Biochemist: The target is the DNA topology modulation protein FlaR from Bacillales: MPESGHYVEQILFELGFQGGFIIRIHIIGGSGSGKTYMASQLSKKFNIPHMDLDDIFWENSTDQYGVKASVSVRDNKLKNFVMQPSWVIEGVYLKWVIPSFELADKIFILKTPIQTQEERIWSRYHKRKMGILPSTKKETIESLKDLLEWNKKYNQEFLPDFVENTQFADKIIHLNGNDDIFNFMD

The starting design is an 87-residue minibinder: MKKLYLNLKNKEPVKNWKEGLTARVGVVPSGEEEPVAEVEVPKEGEVIAELSDFDPKKGRFLVFFFYGDEPVEVFTPAEIDWKALDE

Predicted complex (target, then binder):
């Protein structure tokens, strides 16, 4: 059974964050971990801007899946965004986002079980094919299987290696992303 | 445990039912296209559907809602209100 949905709010309260305060949060987790939902809820609750790092990592001016944006454009967009007084940023990325980690008050890592992440990846694929969710890129079953394989390595290798070696360990808070995030949905 | 029941009371995937069309709920293993368990869904009332010949603990799956021949909604297992009855 999921834990109470007030967990994130309690953490933010203990950090002294109430409406009108400066608050800078970076959320990390695999694809399907619930990062975007959590970020959108925080953005709405505290009236702060939200950046999905996928929006600046991928080239969005073409309908071709998997095309990366220019590194200089990506990095400039991040630099401009983090200069705002408050924000929530989320994504899978661990290396080029150092400017965000340096300015963040906290880094949340969502520990959603891998099986749950995979189910959400498949669900999102089908919803996009059915037109329930918007899609500006053409996904293939092959690209989806590549994402699933990469996401498994991300959870098993890339994210643990980051946690072990990062200079930002004192900012990290681990959340039971699946249960804790979605408890305050109901 | 081969009998699982799901409750769709809080889900409304079909707003305007047309005469002569039926709805089904099907369990589709992740990466597959065809249901391994299906049940017809009535137009009105609480839907409690028995899903036989399926072990939800041994695989990854999604729950599809079909209206006529078309899938019109898909749910993860966590989005469904499951009801386990005696085996």
């Amino acid at each position: 059974m999921p834990e109470s949905g007030h967990y994130v709010e309690q953490i933010l309260f203990e950090l002294g964050f109430q409406g009108g305060f400066i608050i800078r949060i970076h959320i990390i987790g695999g694809s399907g971990s619930g990062k975007t939902y959590m970020a959108s809820q925080l953005s709405k609750k505290f009236n702060i801007p939200h950046m999905d790092l996928d929006d600046i990592f991928w080239e969005n001016s073409t309908d071709q899946y998997g095309v990366k944006a220019s590194v200089s454009v990506r990095d400039n967009k991040l630099k401009n965004f983090v200069m705002q007084p408050s924000w929530v940023i989320e994504g899978v990325y661990l290396k080029w986002v150092i400017p965000s980690f340096e300015l963040a008050d906290k880094i949340f890592i969502l520990k959603t079980p891998i099986q749950t992440q995979e189910e959400r990846i498949w669900s999102r694929y089908h919803k996009r094919k059915m037109g329930i969710l918007p899609s500006t890129k053409k996904e293939t079953i092959e690209s989806l299987k590549d994402l699933l394989e990469w996401n498994k390595k991300y959870n098993q290798e890339f994210l643990p290696d980051f946690v072990e070696n990062t200079q930002f360990a004192d900012k990290i808070i681990h959340l039971n992303g699946n249960d804790d995030i979605f408890n305050f949905m109901d | 445990m081969k009998k699982l029941y799901l409750n769709l009371k809080n889900k409304e995937p079909v707003k305007n039912w047309k005469e002569g069309l039926t709805a089904r709920v099907g369990v589709v293993p992740s990466g597959e296209e065809e249901p391994v368990a299906e049940v017809e869904v009535p137009k009105e009332g609480e839907v409690i559907a028995e899903l036989s010949d399926f072990d939800p603990k041994k695989g990854r799956f999604l729950v599809f809602f079909f209206y006529g021949d078309e899938p019109v909604e898909v749910f993860t297992p966590a989005e469904i209100d499951w009801k386990a009855l005696d085996e």

Where do they meet?

Structural biologist: Two binder strands and nearby loops lie against a mostly helical stretch of FlaR, from Gln115 to Ile132. Every structure and outcome here is a computed prediction, with no laboratory measurement behind it.

Biochemist: Should the binder's Arg60→Lys variant bind worse than the start?

Structural biologist: Yes, it is predicted to be worse. Arg60, in a loop, rests against target Gln115 and forms a salt bridge with Glu118. Lysine keeps the charge but yields no reliable pose, so positive charge alone seems insufficient. The start remains the working design.

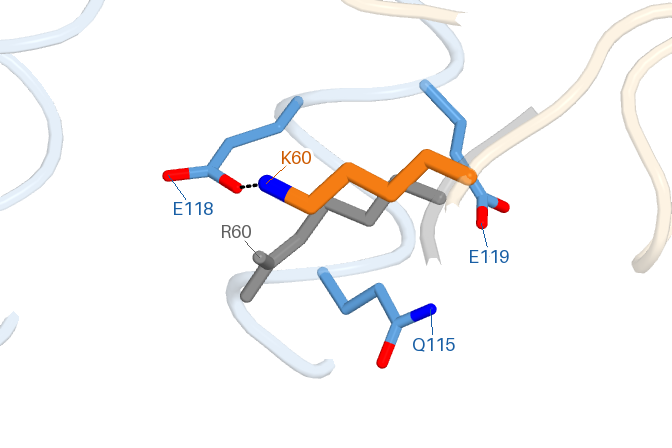
Arg60→Lys beside target Gln115, Glu118 and Glu119, with the old side chain gray, the new one orange and target residues blue. These views use one predicted model apiece and draw its polar contacts as dashes; the text counts only contacts that most of the models share.

Biochemist: Rate Val72→Ile: helps, hurts, or neutral?

Structural biologist: It helps, in the model. On its strand, valine grazes target Met130 and Ile132, while isoleucine grazes only Ile132. The binder shifts position, but these faint contacts don't explain the gain. Ile72 enters the working design.

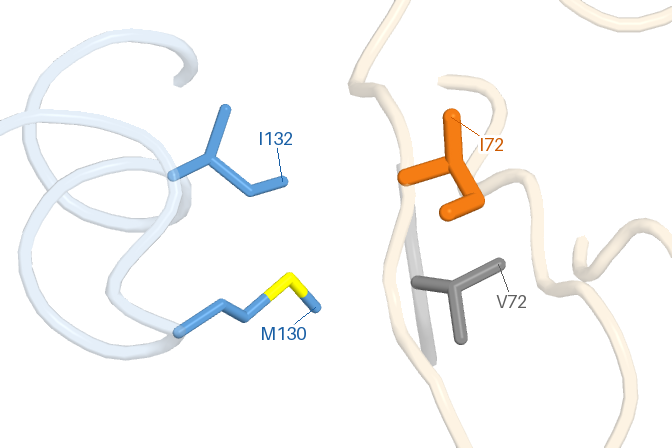
Val72→Ile near target Met130 and Ile132.

Biochemist: How would Phe64→Asp change the interaction?

Structural biologist: It is predicted to weaken it greatly. This strand phenylalanine lies against target His126 and Met130, and with aspartate the binder's placement becomes uncertain. Replacing a broad ring with a small charged group probably sacrifices packing and makes burial costly.

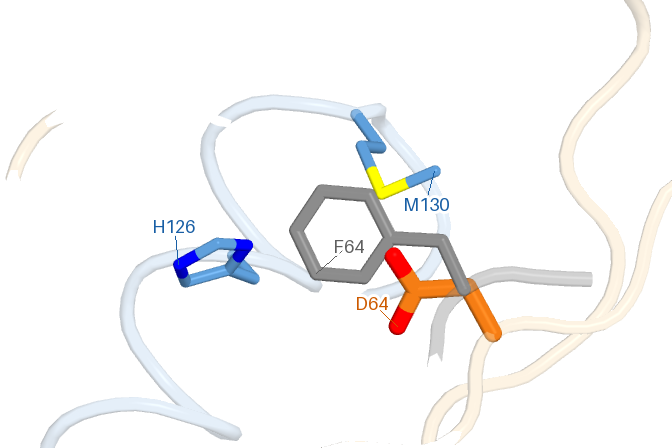
Phe64→Asp with target His126 and Met130.

Biochemist: In the model, does Arg60→Ser tighten or loosen the complex?

Structural biologist: It tightens the modelled complex. In the working design, arginine hydrogen-bonds to target Gln115 and forms a salt bridge with Glu119. Serine still touches both and hydrogen-bonds to Glu119. A short polar group may fit here more easily than a long, flexible one. Ser60 is kept.

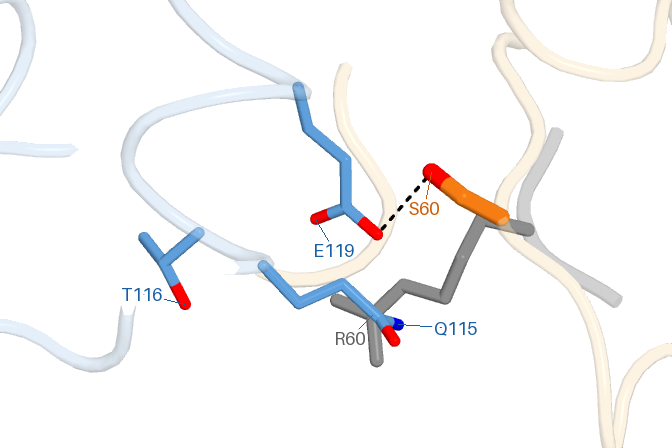
Arg60→Ser beside target Gln115, Thr116 and Glu119.

Biochemist: Does Leu62→Glu do anything to binding at all?

Structural biologist: Yes, it sharply weakens predicted binding. Leucine reaches from its strand to target Trp122 and Ser123, whereas glutamate leaves no convincing arrangement. A carboxylate likely loses water against the tryptophan and gets little in return.

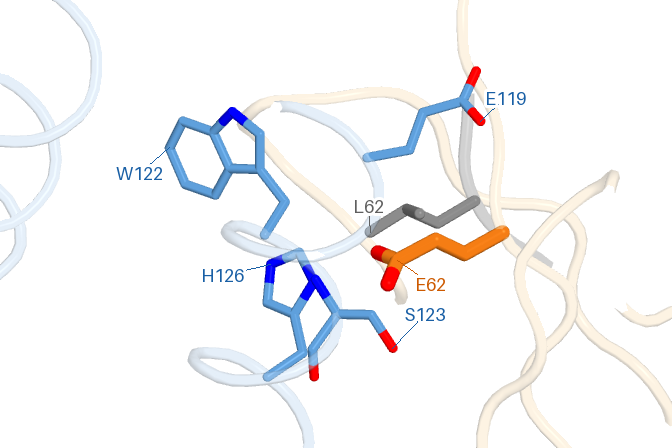
Leu62→Glu among target Glu119, Trp122, Ser123 and His126.

Biochemist: Is Glu73→Asp a gain or a loss?

Structural biologist: Seemingly neither; the prediction is a wash. Strand residue Glu73 pairs with target Lys127. The shorter aspartate meets target Ile132 instead, while binder Glu79 takes over Lys127 and the binder's Gly59 backbone hydrogen-bonds to target Gln115. These may offset the loss. Glu73 stays.

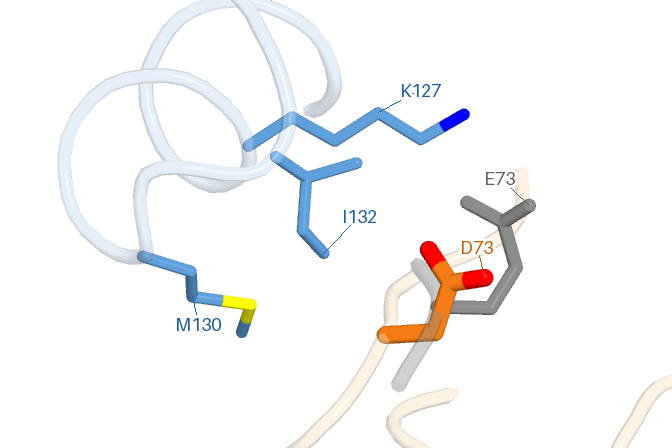
Glu73→Asp with target Lys127, Met130 and Ile132.

Biochemist: Should Phe66→Asp bind worse than the working design?

Structural biologist: Yes, far worse by prediction. Phe66 only brushes target Met130, yet the variant has no dependable pose. That light contact hardly explains the loss; perhaps the ring supports its strand or the neighboring interface residues.

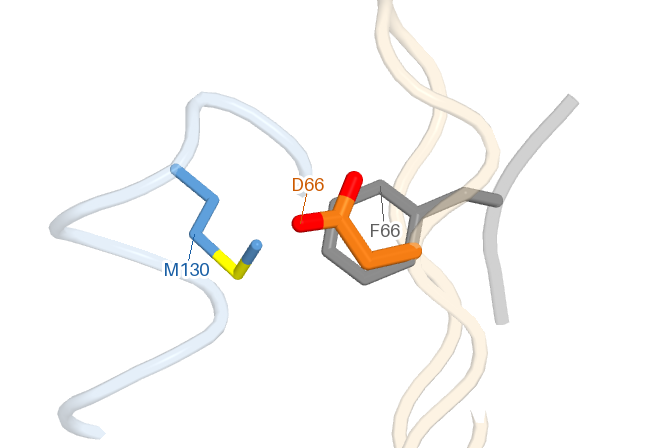
Phe66→Asp near target Met130, with the variant laid onto the earlier design's pose.

Biochemist: Does Thr76→Arg help, hurt, or neither?

Structural biologist: It hurts badly in the model. The loop threonine sits against target Glu119 and Arg120. Arginine also reaches Ser123, but brings its positive charge close to Arg120, and binder Ser60 loses touch with target Gln115. Repulsion plausibly outweighs the added contact.

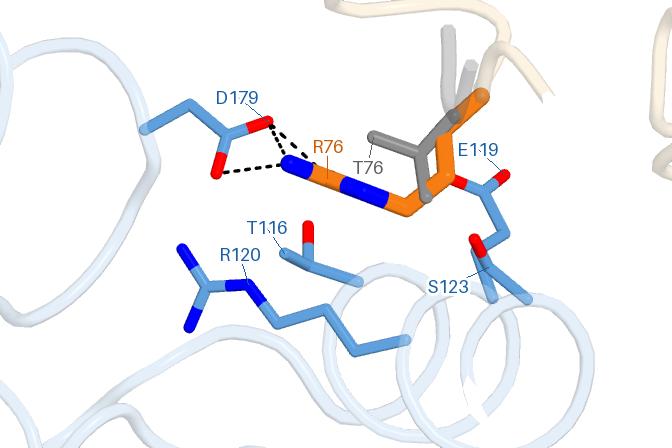
Thr76→Arg with target residues including Glu119, Arg120 and Ser123.

Biochemist: How would Ser60→Glu affect the interaction?

Structural biologist: It is expected to weaken it severely. Glutamate still touches target Gln115, but loses serine's hydrogen bond to Glu119. Its negative charge lies near target Glu118 and Glu119, which probably repel it.

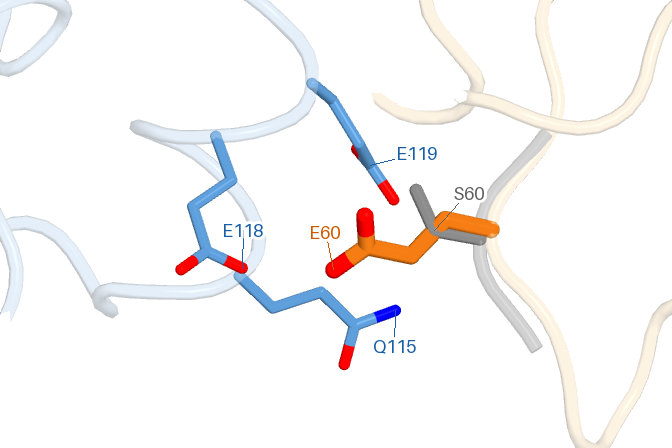
Ser60→Glu beside target Gln115, Glu118 and Glu119.

Biochemist: Does Glu79→Asp tighten or loosen the modelled complex?

Structural biologist: It tightens it, by prediction. Loop residue Glu79 has no lasting target contact in the working design, while aspartate forms a salt bridge with target Arg120. The shorter chain seems to place the same charge better. Asp79 is carried forward.

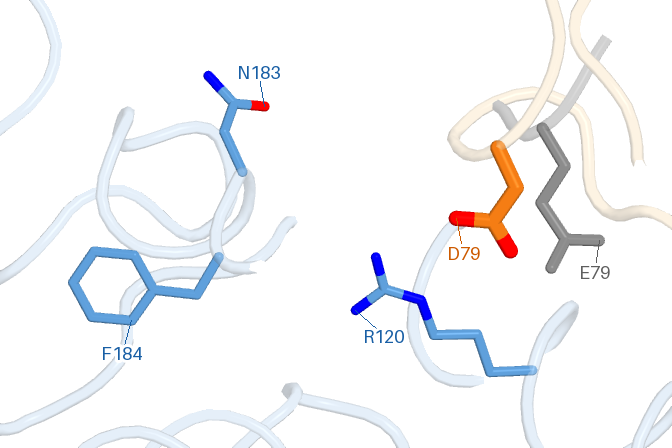
Glu79→Asp with target Arg120, Asn183 and Phe184.

Biochemist: Does Ser60→Lys do anything to binding?

Structural biologist: Yes, predicted binding falls steeply. Lysine touches target Gln115 and gains a salt bridge with Glu118, but serine's hydrogen bond to Glu119 goes, as does binder Leu62's contact with that residue. Complementary charge apparently cannot replace the close fit of a small side chain.

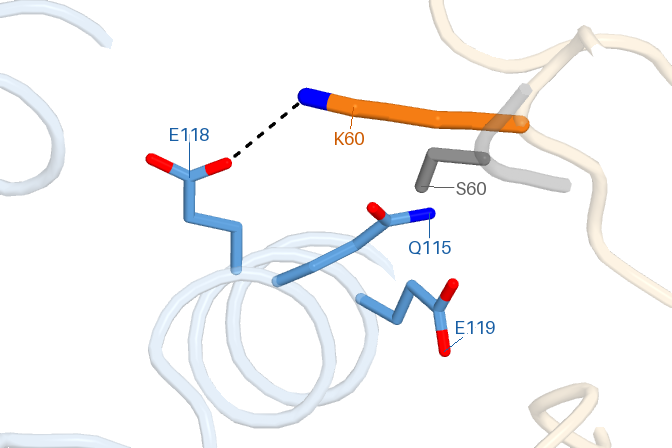
Ser60→Lys beside target Gln115, Glu118 and Glu119.

Biochemist: In your view, is Glu73→Lys a gain or a loss?

Structural biologist: Seemingly a large loss, as computed. The salt bridge to target Lys127 disappears, and lysine merely skims Ile132. Binder Val74 loses its backbone hydrogen bond to target Ser123, and binder Asp79 its bridge to Arg120. A new bond from the binder's Glu32 backbone to target His126 apparently cannot compensate.

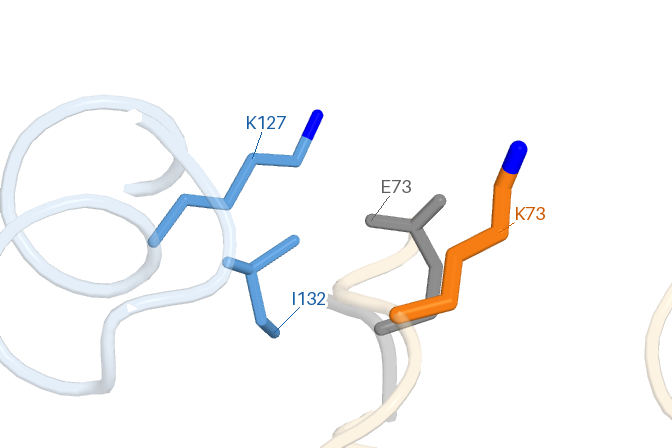
Glu73→Lys near target Lys127 and Ile132.

Biochemist: Should Ser30→Leu bind worse than the working design?

Structural biologist: No, it is predicted to be about the same. The loop serine contacts target Trp122. Leucine keeps that and adds Glu119, while binder Ser60 gains a hydrogen bond to target Gln115. The extra contacts bring no clear benefit, so Ser30 stays.

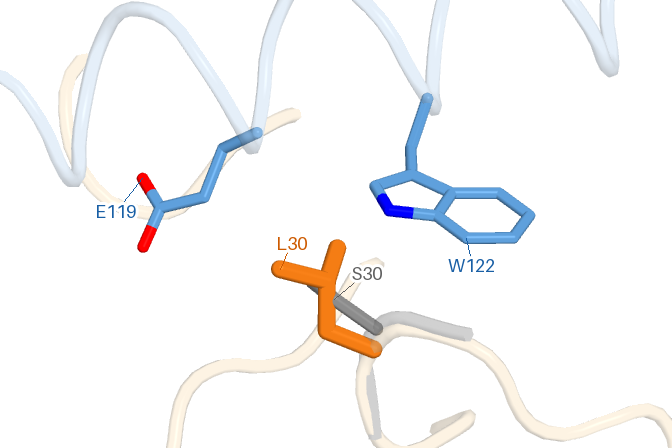
Ser30→Leu with target Glu119 and Trp122.

Biochemist: Rate Leu62→Tyr: helps, hurts, or neutral?

Structural biologist: It hurts greatly in the prediction. Leucine nestles among target Glu119, Trp122 and Ser123, and with tyrosine no trustworthy pose emerges. The ring may be too bulky or its hydroxyl too polar. Together with the glutamate variant, this suggests a spot suited to a medium-sized nonpolar group.

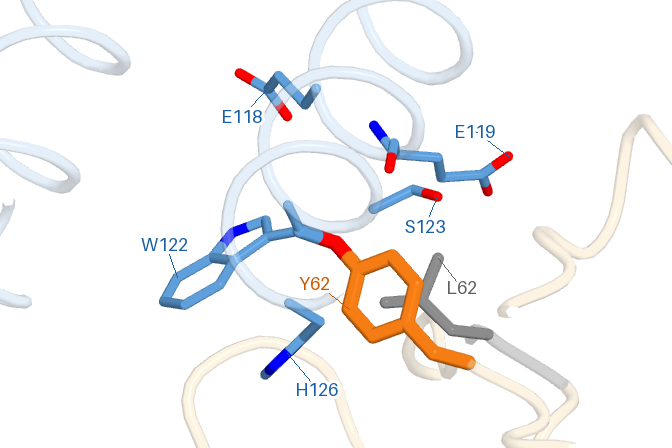
Leu62→Tyr among target Glu118, Glu119, Trp122, Ser123 and His126.

Biochemist: How would Gly26→Ala change the interaction?

Structural biologist: It likely wouldn't, going by the model. Neither residue at this strand position keeps contact with FlaR, and the added methyl seems tolerated. Gly26 stays.

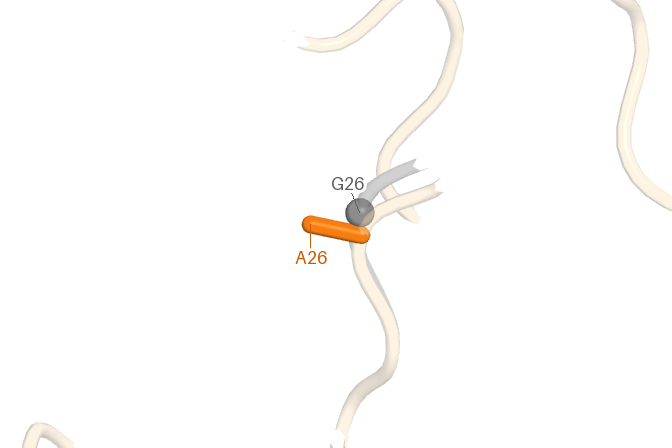
Gly26→Ala, with no target residue close enough to be drawn.

Biochemist: Does Ile72→Leu tighten or loosen the complex?

Structural biologist: Neither; the modelled complex holds about as well. These similarly sized nonpolar residues both just graze target Ile132, so the working design keeps isoleucine.

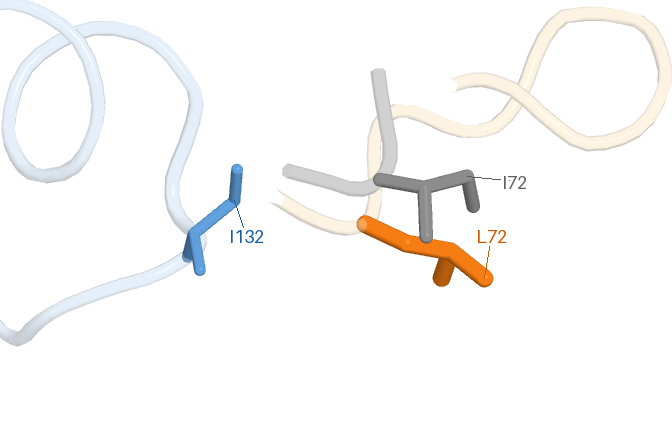
Ile72→Leu near target Ile132.

Biochemist: Which design ranks best overall?

Structural biologist: The one with Arg60→Ser + Val72→Ile + Glu79→Asp. It is predicted to bind far better than the start, with a confidently modelled interface. Its sequence is: MKKLYLNLKNKEPVKNWKEGLTARVGVVPSGEEEPVAEVEVPKEGEVIAELSDFDPKKGSFLVFFFYGDEPIEVFTPADIDWKALDE

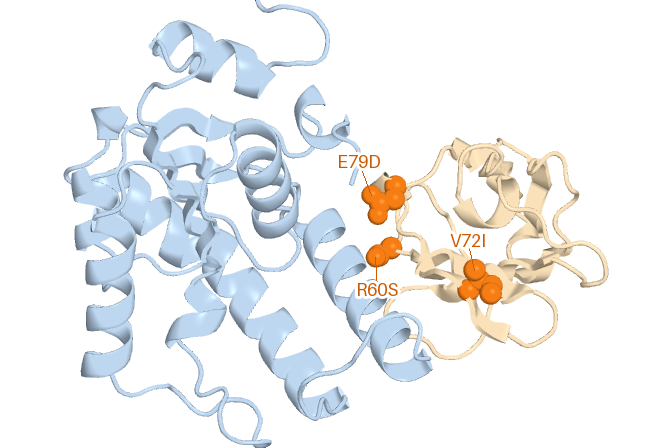
The whole final complex, with the target pale blue, the binder pale orange and the side chains that differ from the start as orange spheres.

Biochemist: So what does FlaR want from a binder?

Structural biologist: The predictions favor a nonpolar center, with binder Leu62 against target Trp122, Phe64 against His126 and Met130, and Phe66 beside Met130. Binder Val74 adds a backbone hydrogen bond to target Ser123, and at binder position 72 isoleucine outranks valine, with leucine about as good.

Around that center, they favor small polar Ser60 and compact Thr76 on the binder, both by target Glu119, and acidic side chains at binder positions 73 and 79 facing target Lys127 and Arg120. Either acid serves at 73, while aspartate is preferred at 79. Binder positions 26 and 30 tolerate the mutations tried.

They disfavor acids in the binder's nonpolar center, tyrosine at 62, lysine or glutamate at 60, and positive charge at 73 or 76.